# Nanobody variants against a Leptospira HIT domain protein

The starting design is a nanobody that lies against its target, a HIT domain-containing protein from Leptospira, using its framework as well as its three CDR loops. All structures and effects on binding described here come from computation, with none measured in an experiment.

Starting nanobody: QWQLVESGGGLVQAGGSLRLSCTASGFTSPPDYMGWYRQTAGNEREWVAWIFDDGKAFYADSVKGRFTISRDNAKNTVYLQMNSLKPEDTAVYYCAAVQFRPGEIRFPIYWGQGTPVTVSS

Target: MSDCTICNFHQSCDFSEILVRFGEFSVRHSEEEKKLKGYLYIEPRPHWTSYLDWSQESFLDFGKALEFATNWIYKNHSPVKIYTVTVSEMVPHMHFHLIPRYSDDLKGIDYIKLALQGKLSEDHSIRDL

Modelled complex:
């Protein structure tokens, strides 16, 4: 618990960091170091490491969080596509990356890897409206 | 500078209704999102509702079906119609706004000063 960065974030965060909360799920911005507009996280507040920790209500709450987050991203940034990614190996606390893509010249797994690492070039990471 | 000014709070009996309003002024463009949070003493501030500039609205589960958020874009004003009020709705209600700007990656929430609502049994 205390060694989990995600648990610590939700215990001590400024509420301006949390856009919405549905049940245990919060939607928030990614770290600035990712350098990608519209990159959001959906995270449960409890230290859940498996879908077996989820209730039926939690799955419904995740759906509400996803609806909000995708509307937020499309409305404000108009991406070509939003990737939803969860791996949660380095940090076992389950977390979902919503990774927008703004152009077609780099996409799919190659794009996702760079986005997760904060290594997208400026041409791919920021799109003015 | 941004200013968010709430009004409409007060004392009401359980089962009653109140209408909160919040007017945004001093901004260079209208806020993209306006909404409401609430806070009871000793507890964290809790999200209540958001409304987008196109009228799409989202509600916390605890208020869904009882509260309605709306906005008047010409007046830069958001409203929260609170019906079927319960003592658990007693809180200070804060207006919230978000404005997206080109070139920025993160958008903080701007807060009003709060308007107290007391629901007596």
């Amino acid at each position: 618990m205390s060694d989990c960065t995600i648990c610590n974030f939700h215990q001590s965060c400024d509420f301006s960091e949390i856009l919405v909360r549905f049940g245990e799920f919060s939607v928030r911005h990614s770290e600035e170091e990712k350098k990608l507009k519209g990159y959001l996280y959906i995270e449960p507040r409890p230290h859940w490491t498996s879908y077996l920790d989820w209730s039926q209500e939690s799955f419904l709450d995740f759906g509400k969080a996803l609806e909000f987050a995708t509307n937020w991203i499309y409305k404000n940034h108009s991406p070509v596509k939003i990737y939803t990614v969860t791996v949660s190996e380095m940090v076992p606390h389950m977390h979902f990356h919503l990774i927008p893509r703004y152009s077609d010249d780099l996409k799919g797994i190659d794009y996702i890897k760079l986005a997760l690492q904060g290594k997208l070039s400026e041409d791919h990471s920021i799109r003015d409206l | 500078q941004w200013q968010l000014v709430e009004s409409g709070g007060g004392l009401v009996q359980a089962g009653g209704s109140l209408r909160l309003s919040c007017t945004a002024s001093g901004f260079t463009s209208p806020p993209d999102y306006m909404g409401w949070y609430r806070q009871t003493a000793g507890n964290e501030r809790e999200w209540v509702a958001w409304i987008f500039d196109d009228g799409k609205a989202f509600y916390a589960d605890s208020v869904k079906g009882r509260f309605t958020i709306s906005r008047d874009n010409a007046k830069n004003t958001v409203y929260l119609q609170m019906n079927s009020l319960k003592p658990e709705d007693t809180a200070v209600y804060y207006c919230a706004a978000v404005q997206f700007r080109p070139g920025e990656i993160r958008f903080p929430i701007y807060w009003g000063q709060g308007t107290p609502v007391t629901v007596s049994s």

Numbering is sequential along each chain, with no antibody scheme. The binder's CDR1, CDR2 and part of CDR3 meet a target helix bearing F68, N71, W72 and N76. Its framework covers target F15 through F22, and CDR3 also reaches target H29, E32 and K35. Each variant is made from and compared with the reference, the best design so far.

## 1. Position 109

What does I to S at position 109 do? The ranking is about the same, and the start remains the reference. In CDR3, isoleucine rests against target S16, whereas the smaller, polar serine finds no lasting partner. That contact therefore seems to contribute little.

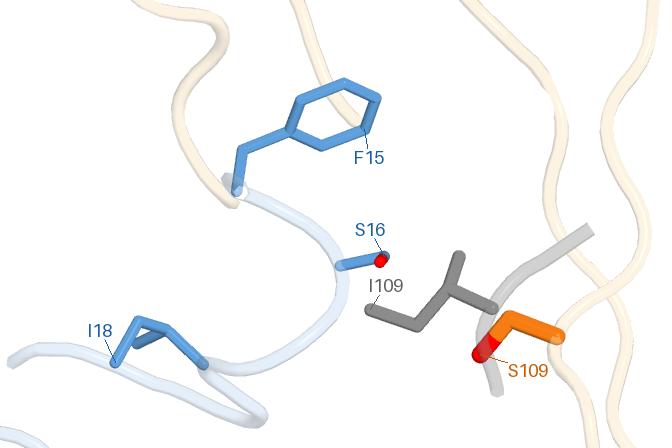
I to S at position 109, with the old side chain gray, the new one orange, and target F15, S16 and I18 blue. Here and below, any dashes link polar atoms that lie close in one sampled model; the discussion ignores those that don't recur across predictions.

## 2. Position 50

How does W to L at position 50 fare? Predicted binding is weaker, so tryptophan stays. This CDR2 residue lies against target F68 and hydrogen-bonds to the backbone of target L19. Leucine still meets F68, but its side chain cannot donate a hydrogen bond. Binder Y33 and Y37 also lose their bonds to target N76 and I18, respectively, suggesting that the disturbance spreads.

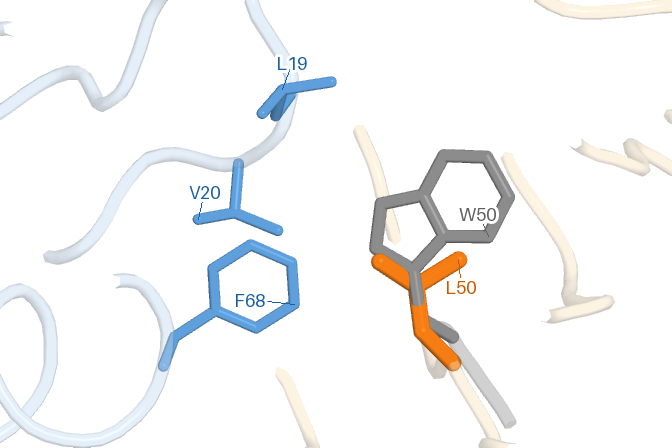
W to L at position 50, with target L19, V20 and F68.

## 3. Position 50

What follows from W to K at position 50? The calculation strongly disfavors it, and it is dropped. The variant cannot be placed reliably on the target, so its contacts are unknown. A flexible, charged lysine is probably a poor substitute for a ring that both covers target F68 and bonds to the L19 backbone.

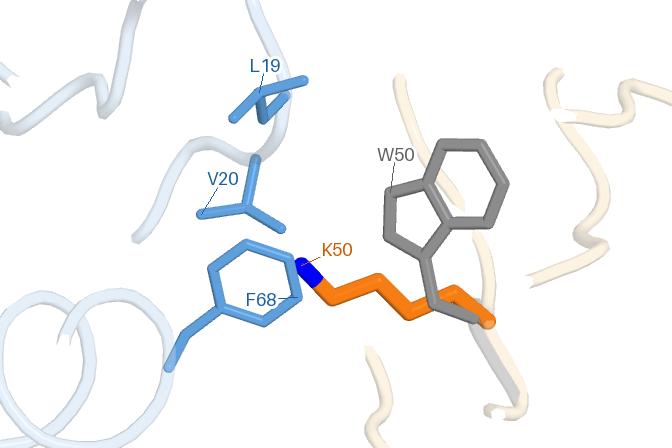
W to K at position 50, laid onto the reference pose beside target L19, V20 and F68.

## 4. Position 98

Where does V to R at position 98 rank? It ranks far lower, leaving the reference unchanged. Valine in CDR3 makes a nonpolar contact with target W72, while the arginine variant has no dependable modelled arrangement. Burying a charge here is a likely cause.

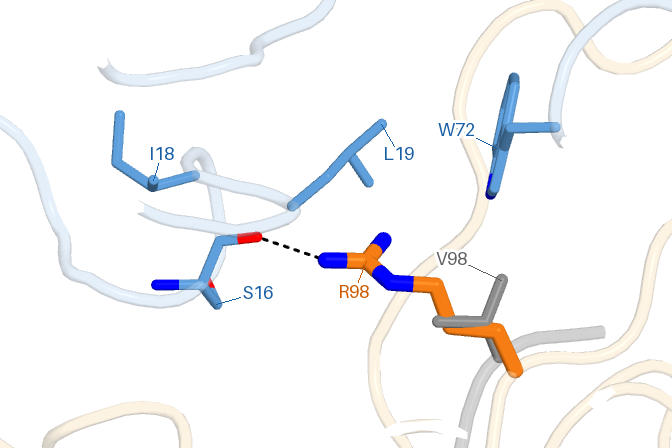
V to R at position 98, with target S16, I18, L19 and W72.

## 5. Position 98

What about V to Y at position 98? Predicted affinity holds about level, and valine is retained. Tyrosine also lies against target W72, so the site appears to tolerate a large neutral side chain. However, binder F100 parts from target W72 and N76, and binder F107 from target H77, which may cancel any benefit of the ring.

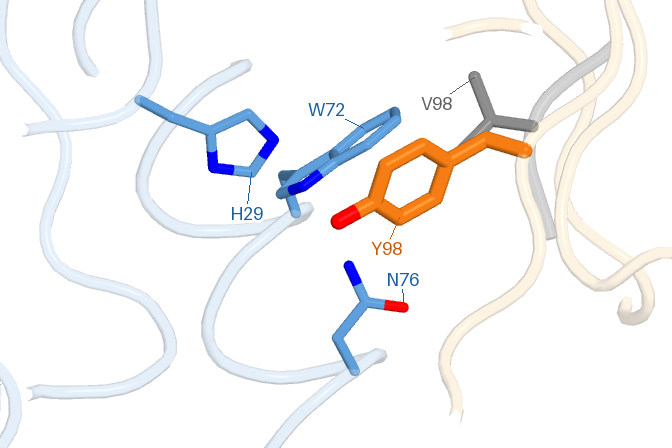
V to Y at position 98, with target H29, W72 and N76.

## 6. Position 53

What is the effect of D to R at position 53? Predicted affinity rises sharply, and this variant becomes the reference. The CDR2 aspartate forms a salt bridge with target K75, whereas arginine has no persistent target contact. Nearby, binder K56 shifts from target N71 to K75. The loop may settle more favorably, but the contacts do not explain so large a gain. A salt bridge alone does not show that a residue is the best choice.

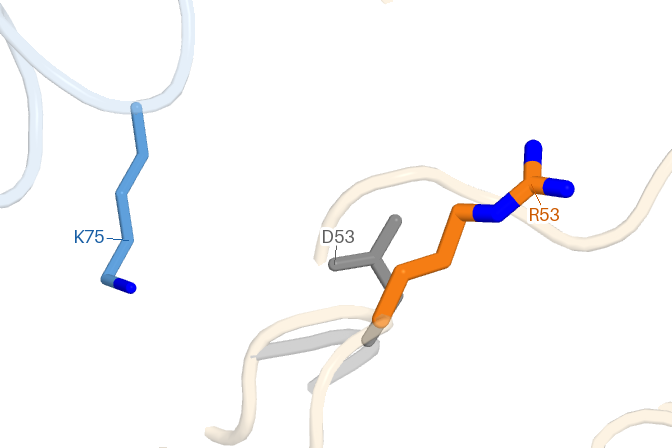
D to R at position 53, with target K75.

## 7. Position 100

How does F to Y at position 100 compare? It underperforms in silico and is set aside. In the reference, this CDR3 phenylalanine nestles against target W72, N76 and H77. Tyrosine keeps H77 and hydrogen-bonds to target D128, but leaves W72 and N76. The new bond, even with an added contact between binder E44 and target F15, apparently fails to repay the lost packing.

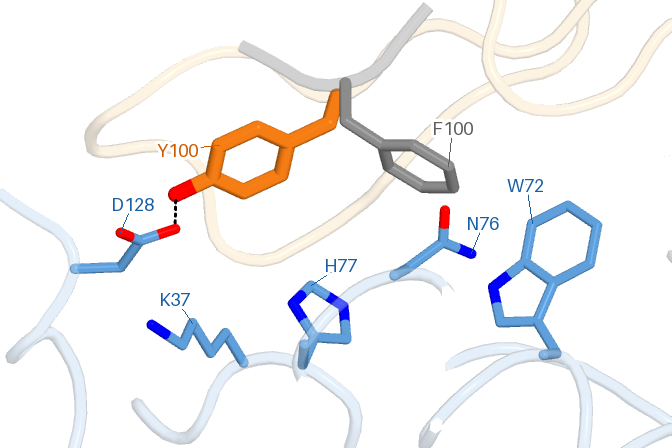
F to Y at position 100, with target W72, N76, H77 and D128.

## 8. Position 100

What happens with F to L at position 100? Predicted affinity falls, so phenylalanine remains. Leucine reaches target N76 but neither W72 nor H77, while binder K56 regains target N71. Both replacements at position 100 lose W72, suggesting that the site prefers the size and shape of a plain phenyl ring.

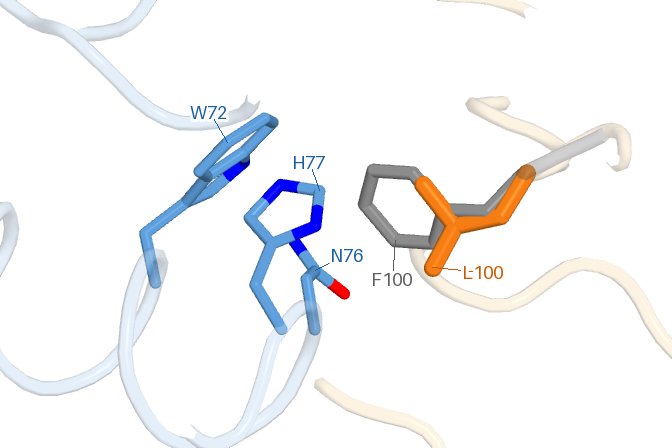
F to L at position 100, with target W72, N76 and H77.

## 9. Position 105

What does I to P at position 105 bring? The variant ranks lower and is not kept. Isoleucine in CDR3 leans on target K35 and I126, whereas proline only grazes target L36, K37 and G38. Binder Y33 also loses target N76, and binder F52 loses target N71. Proline's short reach and constrained backbone may alter how the loop and its neighbors sit.

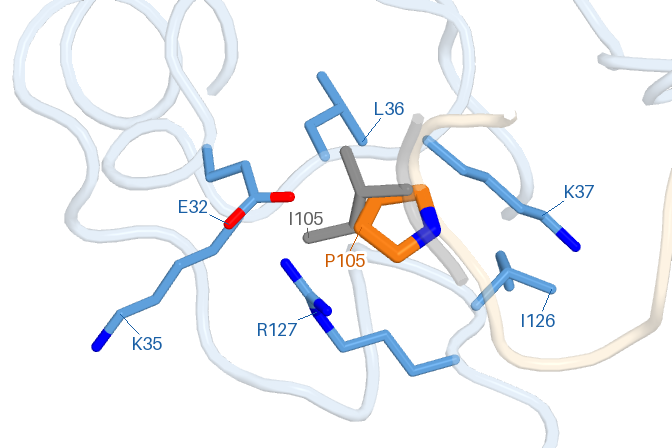
I to P at position 105, with target K35, L36, K37 and I126.

## 10. Position 58

How is F to I at position 58 judged? Predicted binding is much weaker, and phenylalanine stays. Its ring, in CDR2, spans E67, F68 and N71 on the target helix. With isoleucine, no trustworthy binding geometry emerges. A branched side chain plausibly cannot supply the same broad, flat surface, despite being hydrophobic.

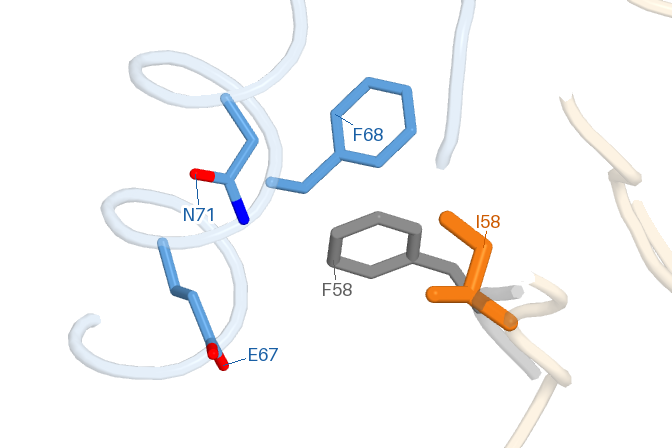
F to I at position 58, with target E67, F68 and N71.

## 11. Position 102

Where does P to Q at position 102 leave the design? It roughly ties with the reference, which keeps proline. Either residue at this CDR3 position touches target D128. Binder I105 gains contact with target K37, and binder R106 bonds to the backbone of target S30, yet neither addition registers as a clear predicted gain.

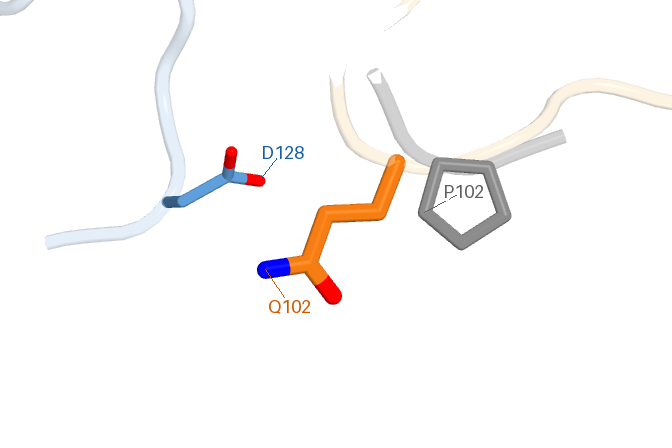
P to Q at position 102, with target D128.

## 12. Position 59

What comes of Y to V at position 59? The calculation shows no real preference, so tyrosine is kept. Both residues, in CDR2, merely brush target F22. Unlike its neighbor F58, this binder position seems peripheral to the interface.

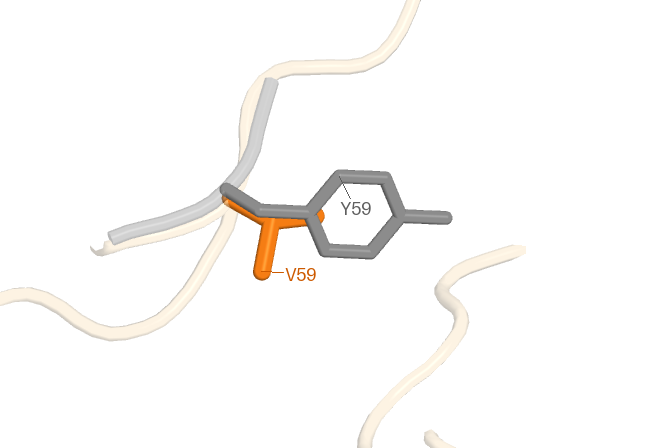
Y to V at position 59, with no target residue near enough to be drawn.

## 13. Position 107

How does F to Y at position 107 perform? Predicted binding is essentially unchanged, and the substitution is not adopted. Both rings in this CDR3 position meet target H77. Tyrosine adds contact with target H29, including a hydrogen bond made through the binder's backbone. The hydroxyl appears to be accommodated without a net benefit.

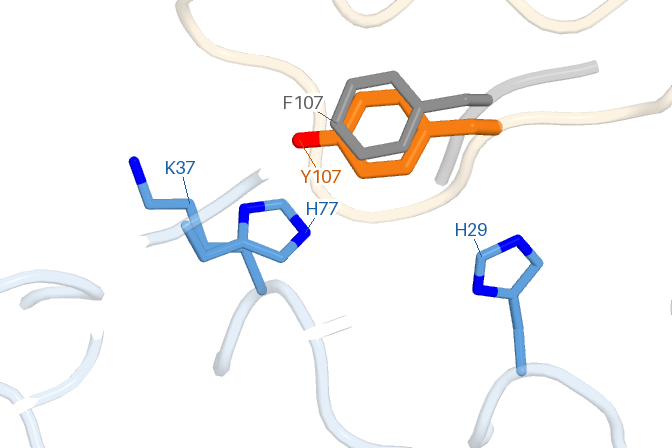
F to Y at position 107, with target H29, K37 and H77.

## 14. Position 33

What results from Y to V at position 33? It outperforms in silico and becomes the reference, with R53 carried along. Tyrosine in CDR1 contacts target W72 and N76, hydrogen-bonding to the latter, while valine keeps only W72.

Elsewhere, binder R106 gains a salt bridge to target E32. Binder Y37 loses its bond to target L19, and binder E44 its salt bridges to target R21 and R45. A compact nonpolar residue may let the surfaces fit better around W72, though these mixed changes offer no clear explanation.

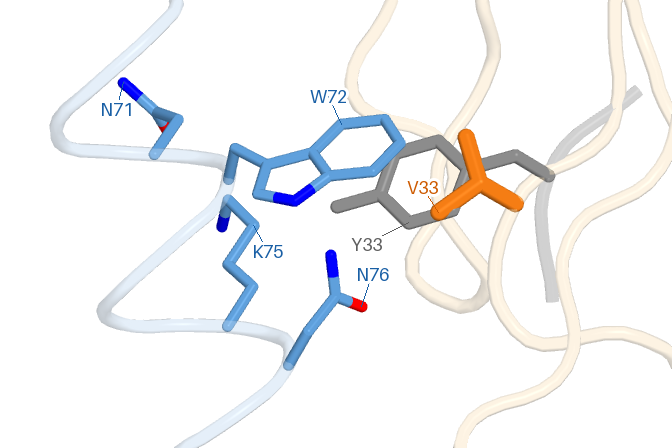
Y to V at position 33, with target N71, W72, K75 and N76.

## 15. Position 50

What does W to F at position 50 do? It is disfavored by the calculation, and the reference stands. Tryptophan now touches target F68 and W72 while bonding to the L19 backbone. Phenylalanine meets target V20 and F68 but gives up W72 and the bond. Binder Y37 and W111 also lose target I18 and S16, respectively. An aromatic ring alone seems insufficient: tryptophan's breadth and its ring NH probably both matter.

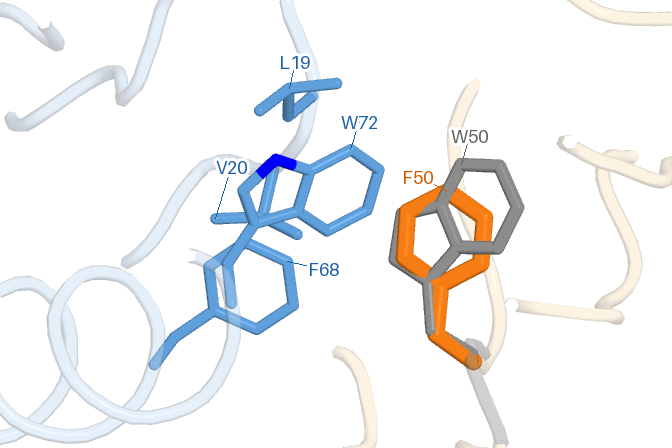
W to F at position 50, with target L19, V20, F68 and W72.

## 16. Position 102

How does P to Q at position 102 fare alongside binder V33? The ranking hardly moves, and proline is retained. Proline now only skims target D128, whereas glutamine makes fuller contact. The similar result in both backgrounds suggests that this contact carries little weight.

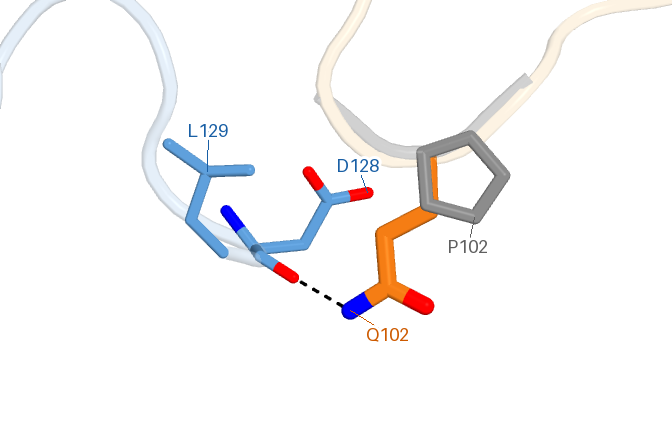
P to Q at position 102, with target D128 and L129.

## 17. Position 52

What happens with F to Y at position 52? Predicted affinity falls steeply, so phenylalanine stays. This CDR2 ring lies along target N71, W72 and K75. Tyrosine keeps W72 and K75 and adds a hydrogen bond to the W72 backbone, but loses N71. Binder D54 no longer rests against K75, and binder R106 switches its salt bridge from target E32 to E17. Making room for the hydroxyl may displace a closely fitted ring.

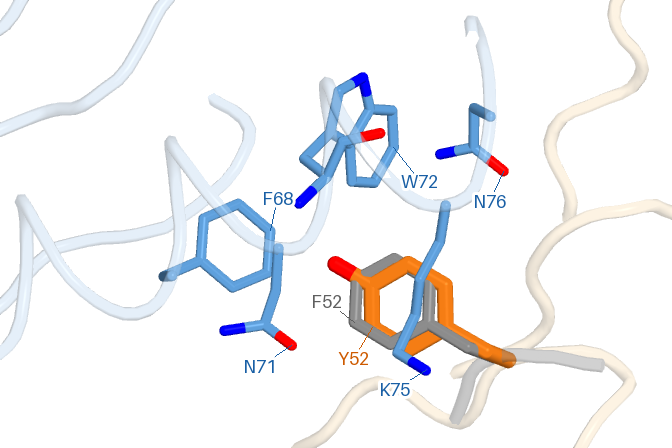
F to Y at position 52, with target F68, N71, W72, K75 and N76.

## The final design and what the target favors

The best design combines D to R at position 53 with Y to V at position 33. It ranks far higher than the start, and its interface is modelled with confidence.

Final nanobody: QWQLVESGGGLVQAGGSLRLSCTASGFTSPPDVMGWYRQTAGNEREWVAWIFRDGKAFYADSVKGRFTISRDNAKNTVYLQMNSLKPEDTAVYYCAAVQFRPGEIRFPIYWGQGTPVTVSS

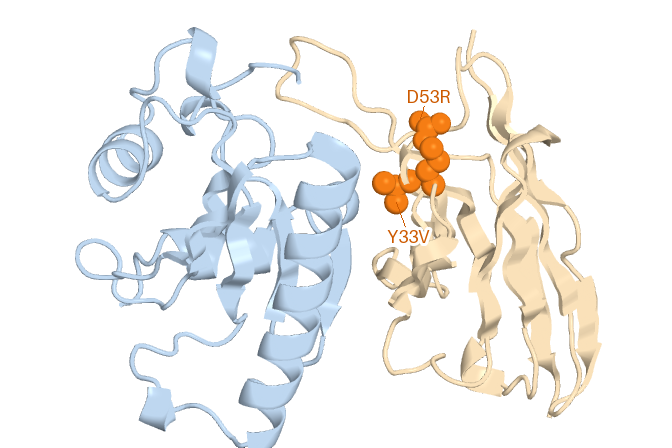
The final complex, with the target pale blue, the binder pale orange and the side chains that differ from the start as orange spheres.

The predictions favor a binder that presents aromatic side chains to the target helix from E67 to H77. Binder position 50 does best with tryptophan, which joins packing on the helix to a hydrogen bond with the target L19 backbone. Positions 52, 58 and 100 prefer phenylalanine to the alternatives tried. Around this core, the calculation favors compact valine at 33, arginine over aspartate at 53, an uncharged residue at 98 and isoleucine over proline at 105. Binder positions 59, 102, 107 and 109 tolerate the substitutions tested.

The predictions argue against positive charge at binder positions 50 and 98, smaller side chains at 50, 58 and 100, and added hydroxyls at 52 and 100. On this surface, preserving the fit of those rings is expected to matter more than adding a hydrogen bond.